The target is a four-helix bundle protein from Myxococcota, with the sequence: MLEIYPFILETITLIRPLSKRIFLADPNLAKQLQRAQSSIALNVAEGSYSRGRNQAARFHTAMGSARETLACLEVAAALGQVAPARQQGVRALAASRSYTSHGDSLGTDTAR

The starting design is a 77-residue minibinder: LRLIIRFMALLVEILEHLAKTAASKEEIEELEEEMEENGPDEGVAAEIEANKAAVKRMERRQDRKLRKMAPIIEILN

Predicted complex (target, then binder):
């Protein structure tokens, strides 16, 4: 196991509160952020057990996903989506649309 | 937020070096395949060893950057 993998998981944990705040303001940006950060961990994990061309491709994809994750955070900051929670609270509930977006706990490939 | 963005920038740098290290390992594998096809060659063997040394240097650099990330994680927790 690469030593970076635990750091990636901890990074995901640290981003989690921000991702929730972004989701309330801009669900599409938050979904991109979550997809990109998960891709980092998955590609690093696969690259750790891969060799040669496949290993390089997996780690390169992980790097690209990390750049995308950083860009998503920077965009959210520029748009003010990570402002103090009080300012975002009312708007975040409206963006939720009672669609149970928190239901990402479905954990399946059939999100609707 | 400022610390998390800085932490992500460090993570990007580490992943970039990891990808470059893997590309160098791929090059080593290609040279090893060449030696299997053409038989032992001291020139190819020397190039393999040079590339392996470069990979070890890149891995040490990655470890140094990982050690920088640990204190930031403790602050963010």
């Amino acid at each position: 196991m690469l030593e970076i993998y635990p750091f990636i998981l901890e990074t995901i944990t640290l981003i989690r509160p921000l991702s929730k705040r972004i989701f309330l303001a801009d669900p599409n940006l938050a979904k991109q952020l979550q997809r990109a950060q998960s891709s980092i961990a998955l590609n690093v994990a696969e690259g750790s057990y891969s060799r040669g061309r496949n290993q390089a491709a997996r780690f390169h994809t992980a790097m690209g996903s990390a750049r995308e994750t950083l860009a998503c955070l920077e965009v959210a900051a520029a748009l003010g989506q990570v402002a103090p929670a009080r300012q975002q609270g009312v708007r975040a509930l409206a963006a939720s649309r009672s669609y149970t977006s928190h239901g990402d706990s479905l954990g399946t490939d059939t999100a609707r | 937020l400022r610390l998390i963005i800085r932490f992500m920038a460090l993570l990007v740098e580490i992943l970039e070096h990891l990808a470059k290290t893997a590309a160098s390992k791929e090059e080593i594998e290609e040279l090893e395949e060449e030696m299997e096809e053409n038989g032992p060659d001291e020139g190819v063997a020397a190039e393999i060893e040079a590339n392996k040394a470069a990979v070890k240097r890149m891995e040490r650099r990655q470890d140094r950057k990982l050690r920088k990330m640990a204190p930031i994680i403790e602050i963010l927790n």

The site is a largely hydrophobic groove between target helices, with Ile4, Phe7, Thr11 and Leu18 along one side and Phe59, Met63, Ala66 and Leu70 along the other. The binder's first helix lies in this groove and forms salt bridges to target Arg53 and Arg67, while its second helix covers the flank around target Phe7. All structures here are computed, and every verdict on binding rests on a prediction about the interface, with nothing measured. Each mutant is built on the working design, meaning the best so far, and compared with it.

What does I5L+A19Y do to the starting design? The calculation rates the two about equally. Both changes lie in the binder's first helix, where Leu5 meets target Leu73 in place of Leu70, and Tyr19 adds target Ala56 to the Phe59 and His60 that alanine already touches. The broader reach brings no clear gain, so the start remains the working design.

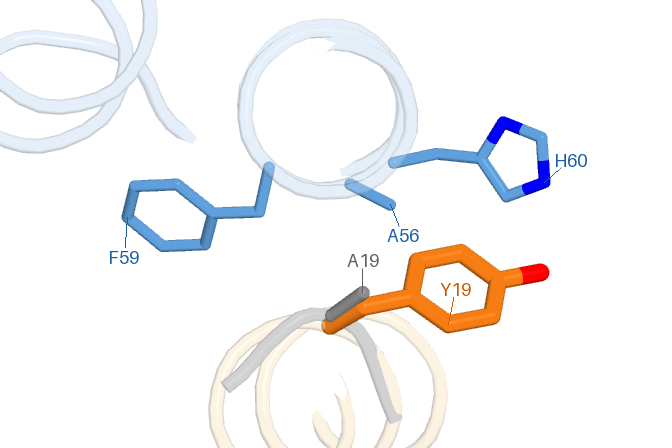
A19Y beside target Ala56, Phe59 and His60, with the old side chain gray, the new one orange and target residues blue. Dashes in these pictures mark polar contacts in a single prediction; a bond that most other predictions lack is treated as absent in the text.

What about L1M+I5L+A19Y? This mutant is favored by the calculation. In the binder's opening loop, Leu1 touches target Ala77 and Val82, whereas Met1 reaches target Leu18, Leu73 and Val82. Binder Leu5 now meets both Leu70 and Leu73 of the target. Only L1M separates this mutant from the previous one, so methionine makes the difference in this setting, probably by bending into a hydrophobic patch that branched leucine fits less well. All three changes enter the working design.

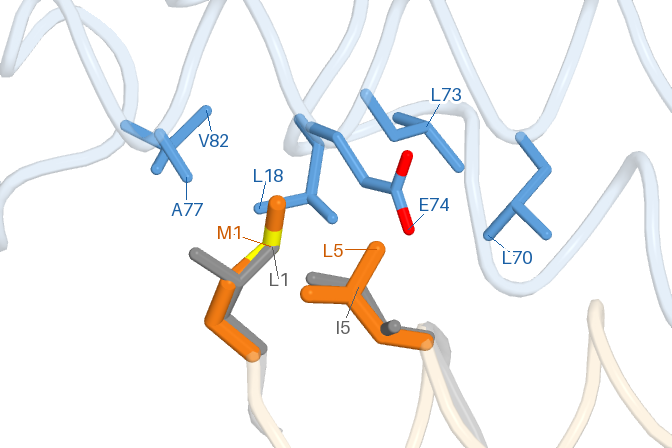
L1M and I5L among target Leu18, Leu70, Leu73, Ala77 and Val82.

How does E29D+E59Q+I73Q fare? It is neither favored nor disfavored, and is set aside. Binder residue 29 gives up a glancing contact with target Gly52, and binder residue 59 has no stable partner in either form. On the second helix, Gln73 lies against target Phe7 and Glu10 as isoleucine does, suggesting that this spot accepts a polar side chain.

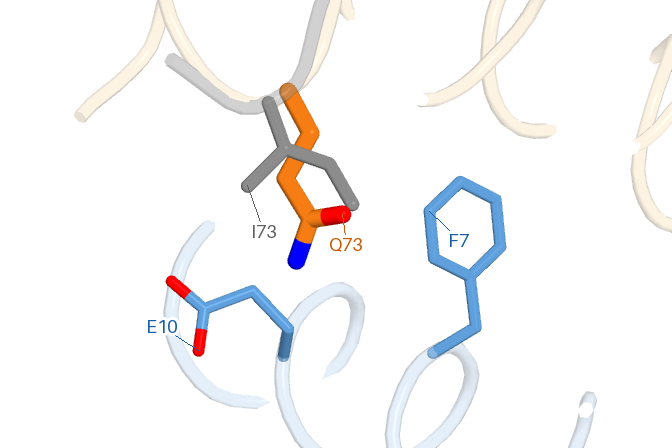
I73Q next to target Phe7 and Glu10.

What happens with F7S+Y19L? The calculation disfavors it, so the working design stands. Binder Phe7 spans target Phe7, Thr11 and Leu14, while serine retains only the first. Binder Leu19 trades target Phe59 for Met63, and binder Leu5 and Leu66 lose target Leu73 and Phe7, respectively. Removing the rings plausibly leaves nonpolar surface uncovered, but the cost cannot be assigned to either change alone.

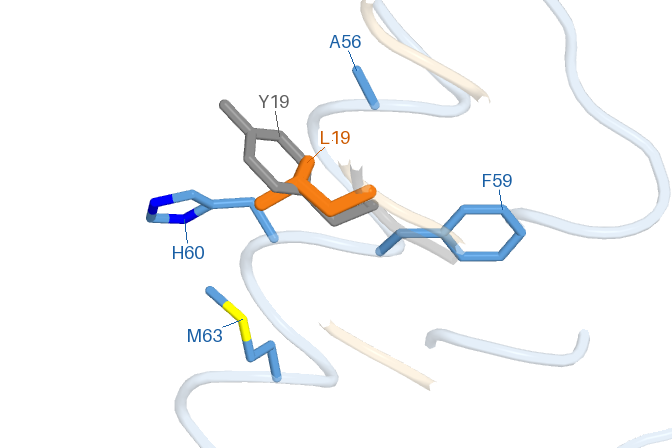
Y19L with target Ala56, Phe59, His60 and Met63.

And E26A, further along the first helix? It is favored and joins the working design. Going into this change, binder Glu26 rests against target Arg53 without the salt bridge seen at the start. Alanine keeps that contact and adds target Gly52. A small, helix-friendly residue may sit against this target loop more easily than a long side chain with a poorly paired charge.

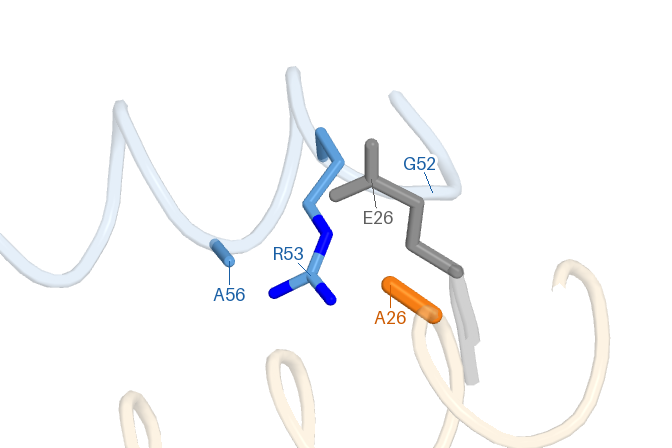
E26A near target Gly52, Arg53 and Ala56.

How does the middle of the groove respond to L15W? The mutant is strongly disfavored by the calculation. Binder Leu15 fits among target Ile4, Ala62 and Met63, and tryptophan extends further to Ile8, Ile40 and Val44. Meanwhile binder Leu11 loses target Ile8, and binder Ala70 loses target Phe7. The bulky ring probably disturbs the fit around it, a reminder that touching more residues need not mean fitting better. Leucine stays.

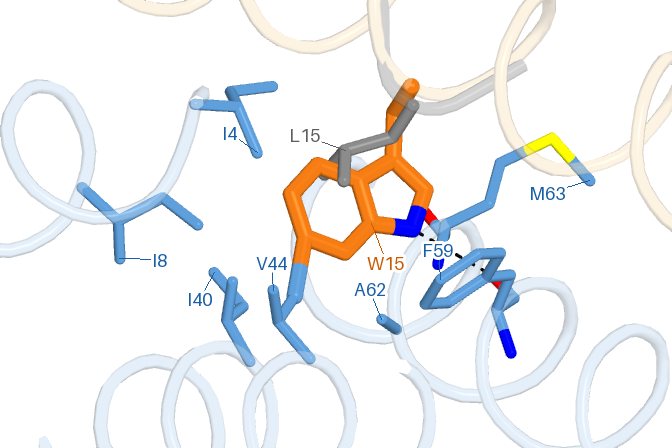
L15W amid target Ile4, Ile8, Ile40, Val44, Ala62 and Met63.

Does L18I+Y19V shift the balance? The calculation shows no real preference, and neither change is kept. Both binder positions still touch target Phe59. Ile18 exchanges target Leu2 for Ile4, Val19 exchanges target Ala56 for Met63, and binder Ala22 loses target Gln55. These trades may roughly cancel, and a ring at position 19 appears dispensable here.

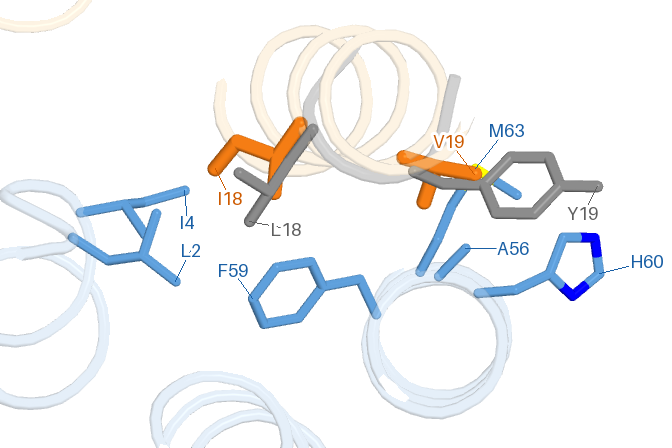
L18I and Y19V with target Leu2, Ile4, Ala56, Phe59, His60 and Met63.

Where does M1L+V12I land? It is disfavored and dropped. Binder Leu1 holds only target Val82, giving up methionine's contacts with target Leu18 and Leu73. In the first helix, Ile12 adds target Leu70 to valine's partners, Ala66 and Arg67. The result agrees with the earlier advantage of Met1, although the larger residue at position 12 may also contribute.

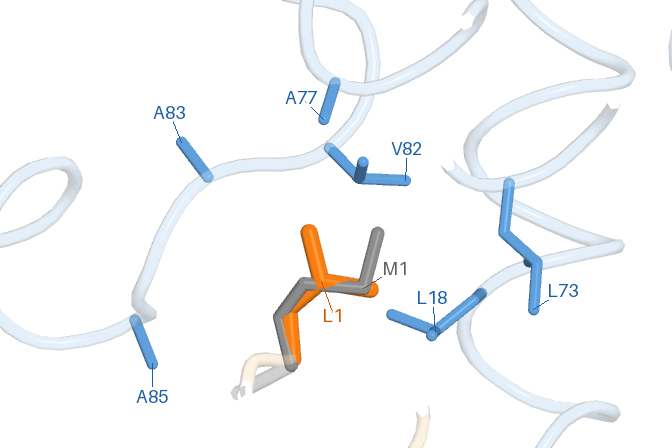
M1L beside target Leu18, Leu73, Ala77 and Val82.

What comes of I14A? The calculation strongly favors it, and it is carried forward. Binder Ile14 leans on target Ile4, which alanine only grazes. Elsewhere on the first helix, however, binder Phe7 gains target Leu14, and binder Met8 gains target Thr11 and Ile15. A reasonable inference is that trimming this side chain lets the helix settle better into the groove.

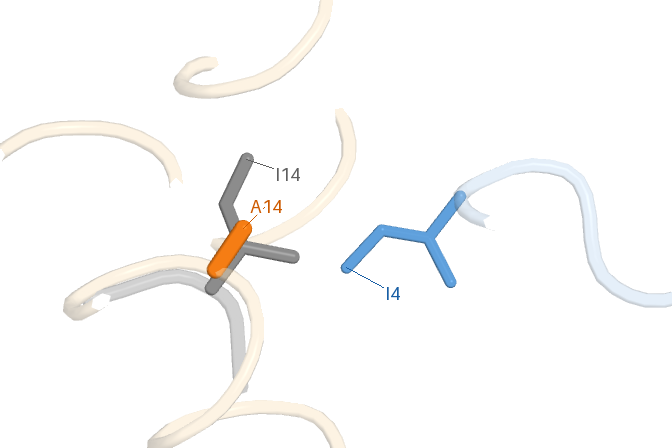
I14A next to target Ile4.

How about L15V+A22L+D63Y? This combination is disfavored, leaving the working design as it is. Binder Val15 keeps leucine's partners, Leu22 loses target Ala56, and Tyr63 removes a negative charge near target Glu3 without finding a lasting contact. Binder Met8 also shifts from target Thr11 and Ile15 toward Leu73. Less bulk at 15 and more at 22 might tilt the first helix, but the three effects cannot be separated.

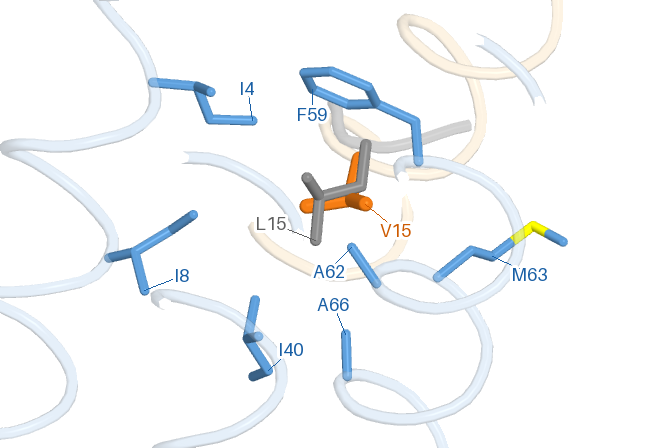
L15V among target Ile4, Ile8, Phe59, Ala62 and Met63.

What is the effect of Y19F+E30R+L66I? It comes out about level and is not adopted. Binder Phe19 keeps target Ala56, Phe59 and His60, suggesting that the tyrosine hydroxyl matters little, and binder Ile66 keeps target Glu3, Ile4 and Phe7. Reversing the charge at binder position 30 removes a salt bridge to target Arg53, with no net penalty in this combination.

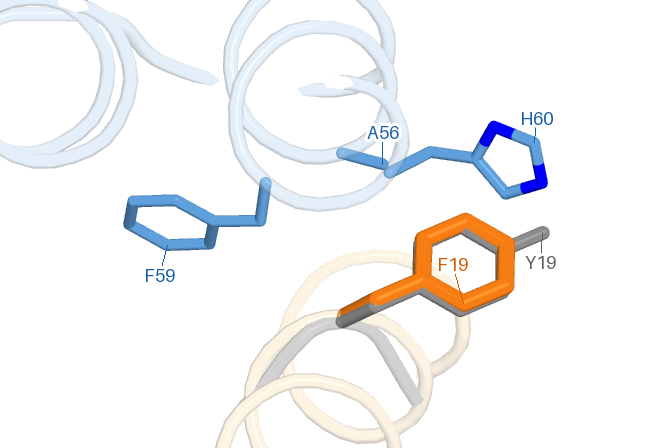
Y19F against target Ala56, Phe59 and His60.

What does the calculation make of M8V? It is essentially indifferent, so methionine remains. Binder Met8 stretches across the groove to target Thr11, Ile15, Ala66, Thr69 and Leu70, while valine reaches only Leu70. Binder Leu11 picks up target Thr11, but the contacts do not really explain why so much can be lost so cheaply.

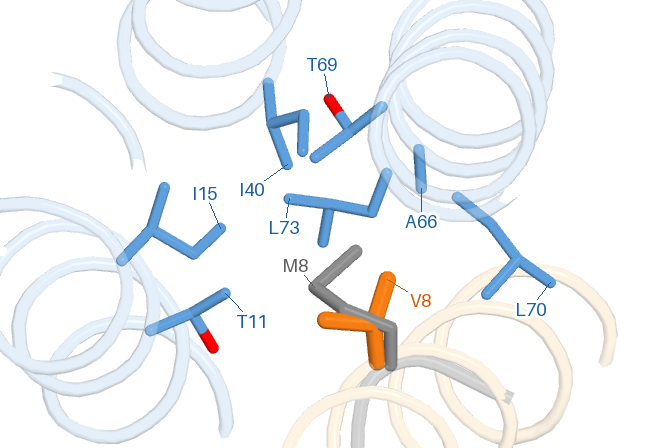
M8V with target Thr11, Ile15, Ala66, Thr69 and Leu70.

How does F7L+E27K compare? The pair is favored, and both changes pass into the working design. Binder Leu7 retains target Thr11 but releases target Phe7 and Leu14, and binder Ile73 takes up the contact with Leu14. Lys27 just brushes target Arg53, where glutamate has no regular partner. Leucine may stay usefully hydrophobic while giving its neighbours room, though neither change is tested alone.

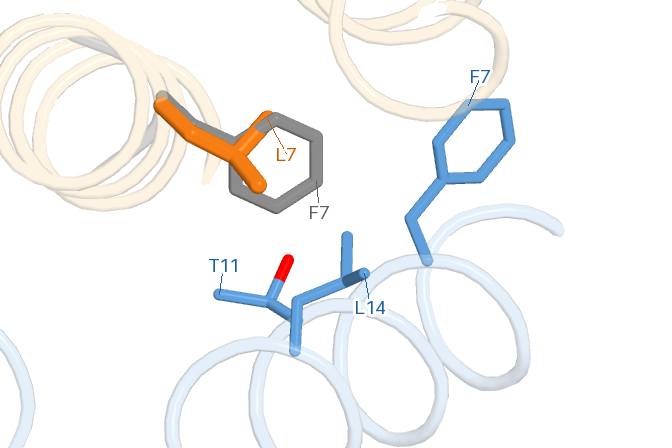
F7L beside target Phe7, Thr11 and Leu14.

What follows from L18V? The calculation disfavors this mutant, and leucine is retained. Binder Leu18 bridges target Leu2 and Phe59, whereas valine touches target Ile4 and Phe59. A salt bridge between binder Glu29 and target Arg51 also disappears. The shorter side chain seems less suited to spanning this part of the site.

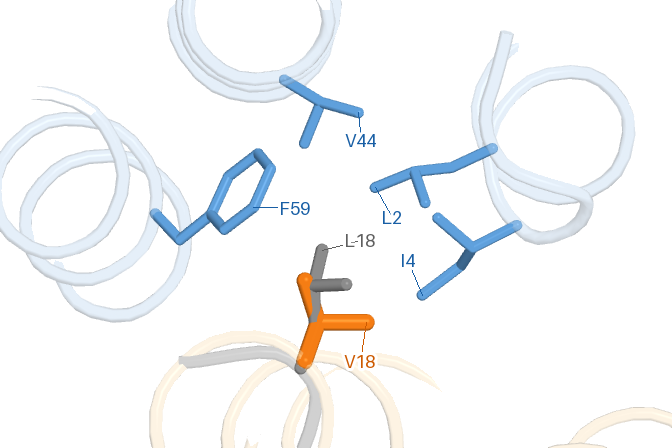
L18V near target Leu2, Ile4, Val44 and Phe59.

And L18I by itself? It too is disfavored and left behind. Isoleucine keeps target Leu2 and Phe59 and adds Ile4, so lost contacts cannot be the explanation. Like valine, it branches next to the backbone, which may suit this helical position less well. Its earlier neutral showing comes alongside Y19V and in a different working design, so the preference may depend on context.

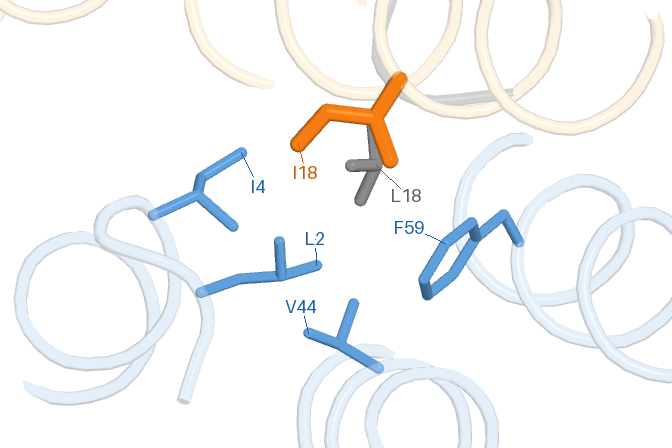
L18I near target Leu2, Ile4, Val44 and Phe59.

Does A70M, on the second helix, make a difference? The calculation finds little to choose between the two, and alanine stays. Methionine turns a marginal contact with target Phe7 into a full one. Binder Leu66, Met69 and Ile73 already surround that ring, so further cover may be redundant.

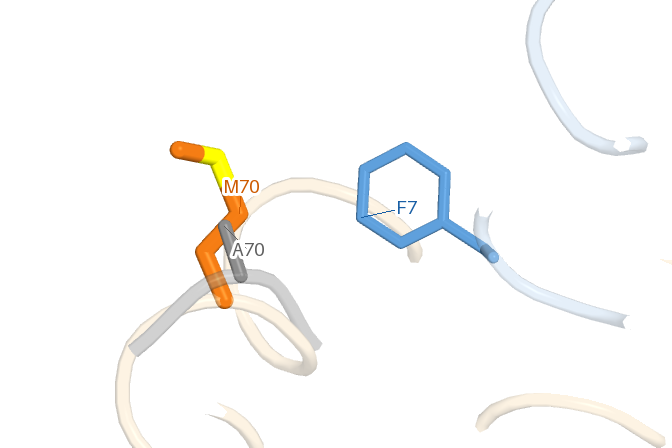
A70M beside target Phe7.

How is V12Y received? It is disfavored by the calculation, so valine stays. Binder Val12 sits over target Ala66 and Arg67, and tyrosine adds target Met63. Binder Leu5 and Tyr19 gain contacts too, but Met8 loses target Thr11. The large ring may nudge the first helix toward one wall of the groove at the expense of the other.

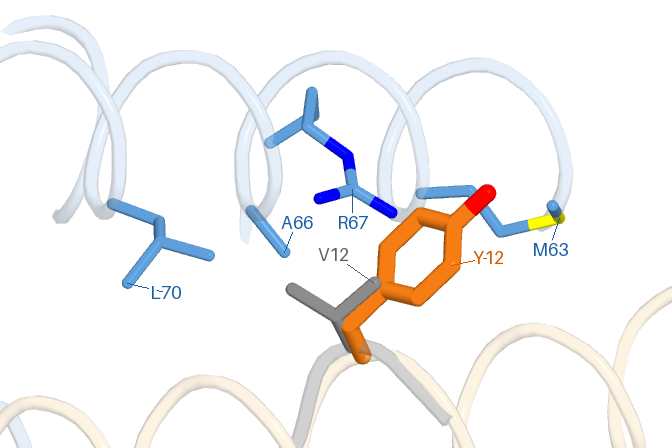
V12Y with target Met63, Ala66, Arg67 and Leu70.

What does M69V bring? The calculation disfavors it by a wide margin, and it is not kept. Both side chains touch target Phe7 from the second helix, but with valine, binder Ala70 gains that ring while binder Leu11 loses target Ile8. A short, branched residue may alter how the helices sit, although these modest shifts do not account for the size of the drop.

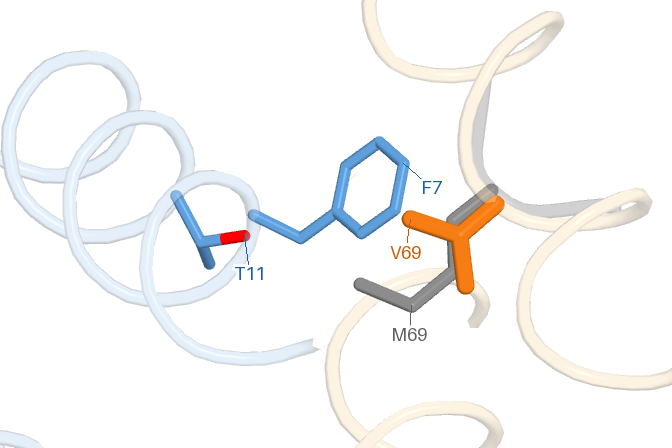
M69V next to target Phe7 and Thr11.

The best design overall carries L1M+I5L+F7L+I14A+A19Y+E26A+E27K. The calculation strongly favors it over the start, and its interface is predicted with confidence.

Its sequence is: MRLILRLMALLVEALEHLYKTAASKAKIEELEEEMEENGPDEGVAAEIEANKAAVKRMERRQDRKLRKMAPIIEILN

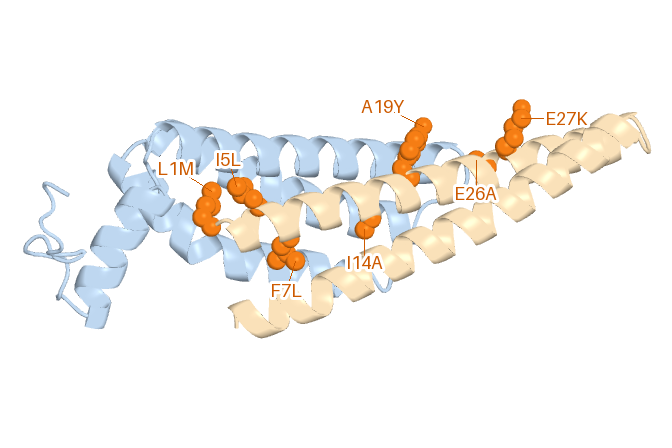
The whole final complex, with the target pale blue, the binder pale orange and side chains that differ from the start as orange spheres.

For this target, the predictions favor a binder that lays a well-fitted hydrophobic stripe along the groove. At one end, flexible Met1 reaches the patch around target Leu18, Leu73 and Val82. Binder Leu11, Val12 and Leu15 fill the middle with medium-sized aliphatic side chains, and binder Leu18 spans target Leu2 and Phe59. Alanine is preferred at binder position 26, against the target loop, and especially at 14, beside target Ile4. Leucine at binder position 7 is favored in company with Lys27. On the second helix, Leu66, Met69 and Ile73 enclose target Phe7, with methionine much preferred to valine at 69.

Binder positions 8, 19, 70 and 73 appear more forgiving, as do the peripheral charges tested. The predictions argue against large aromatic rings at 12 and 15 and against side chains branched near the backbone at 18 and 69. Less certainly, they also argue against a small polar residue at 7. Across the site, they favor side chains sized to let their neighbours fit over those that simply touch the most target surface.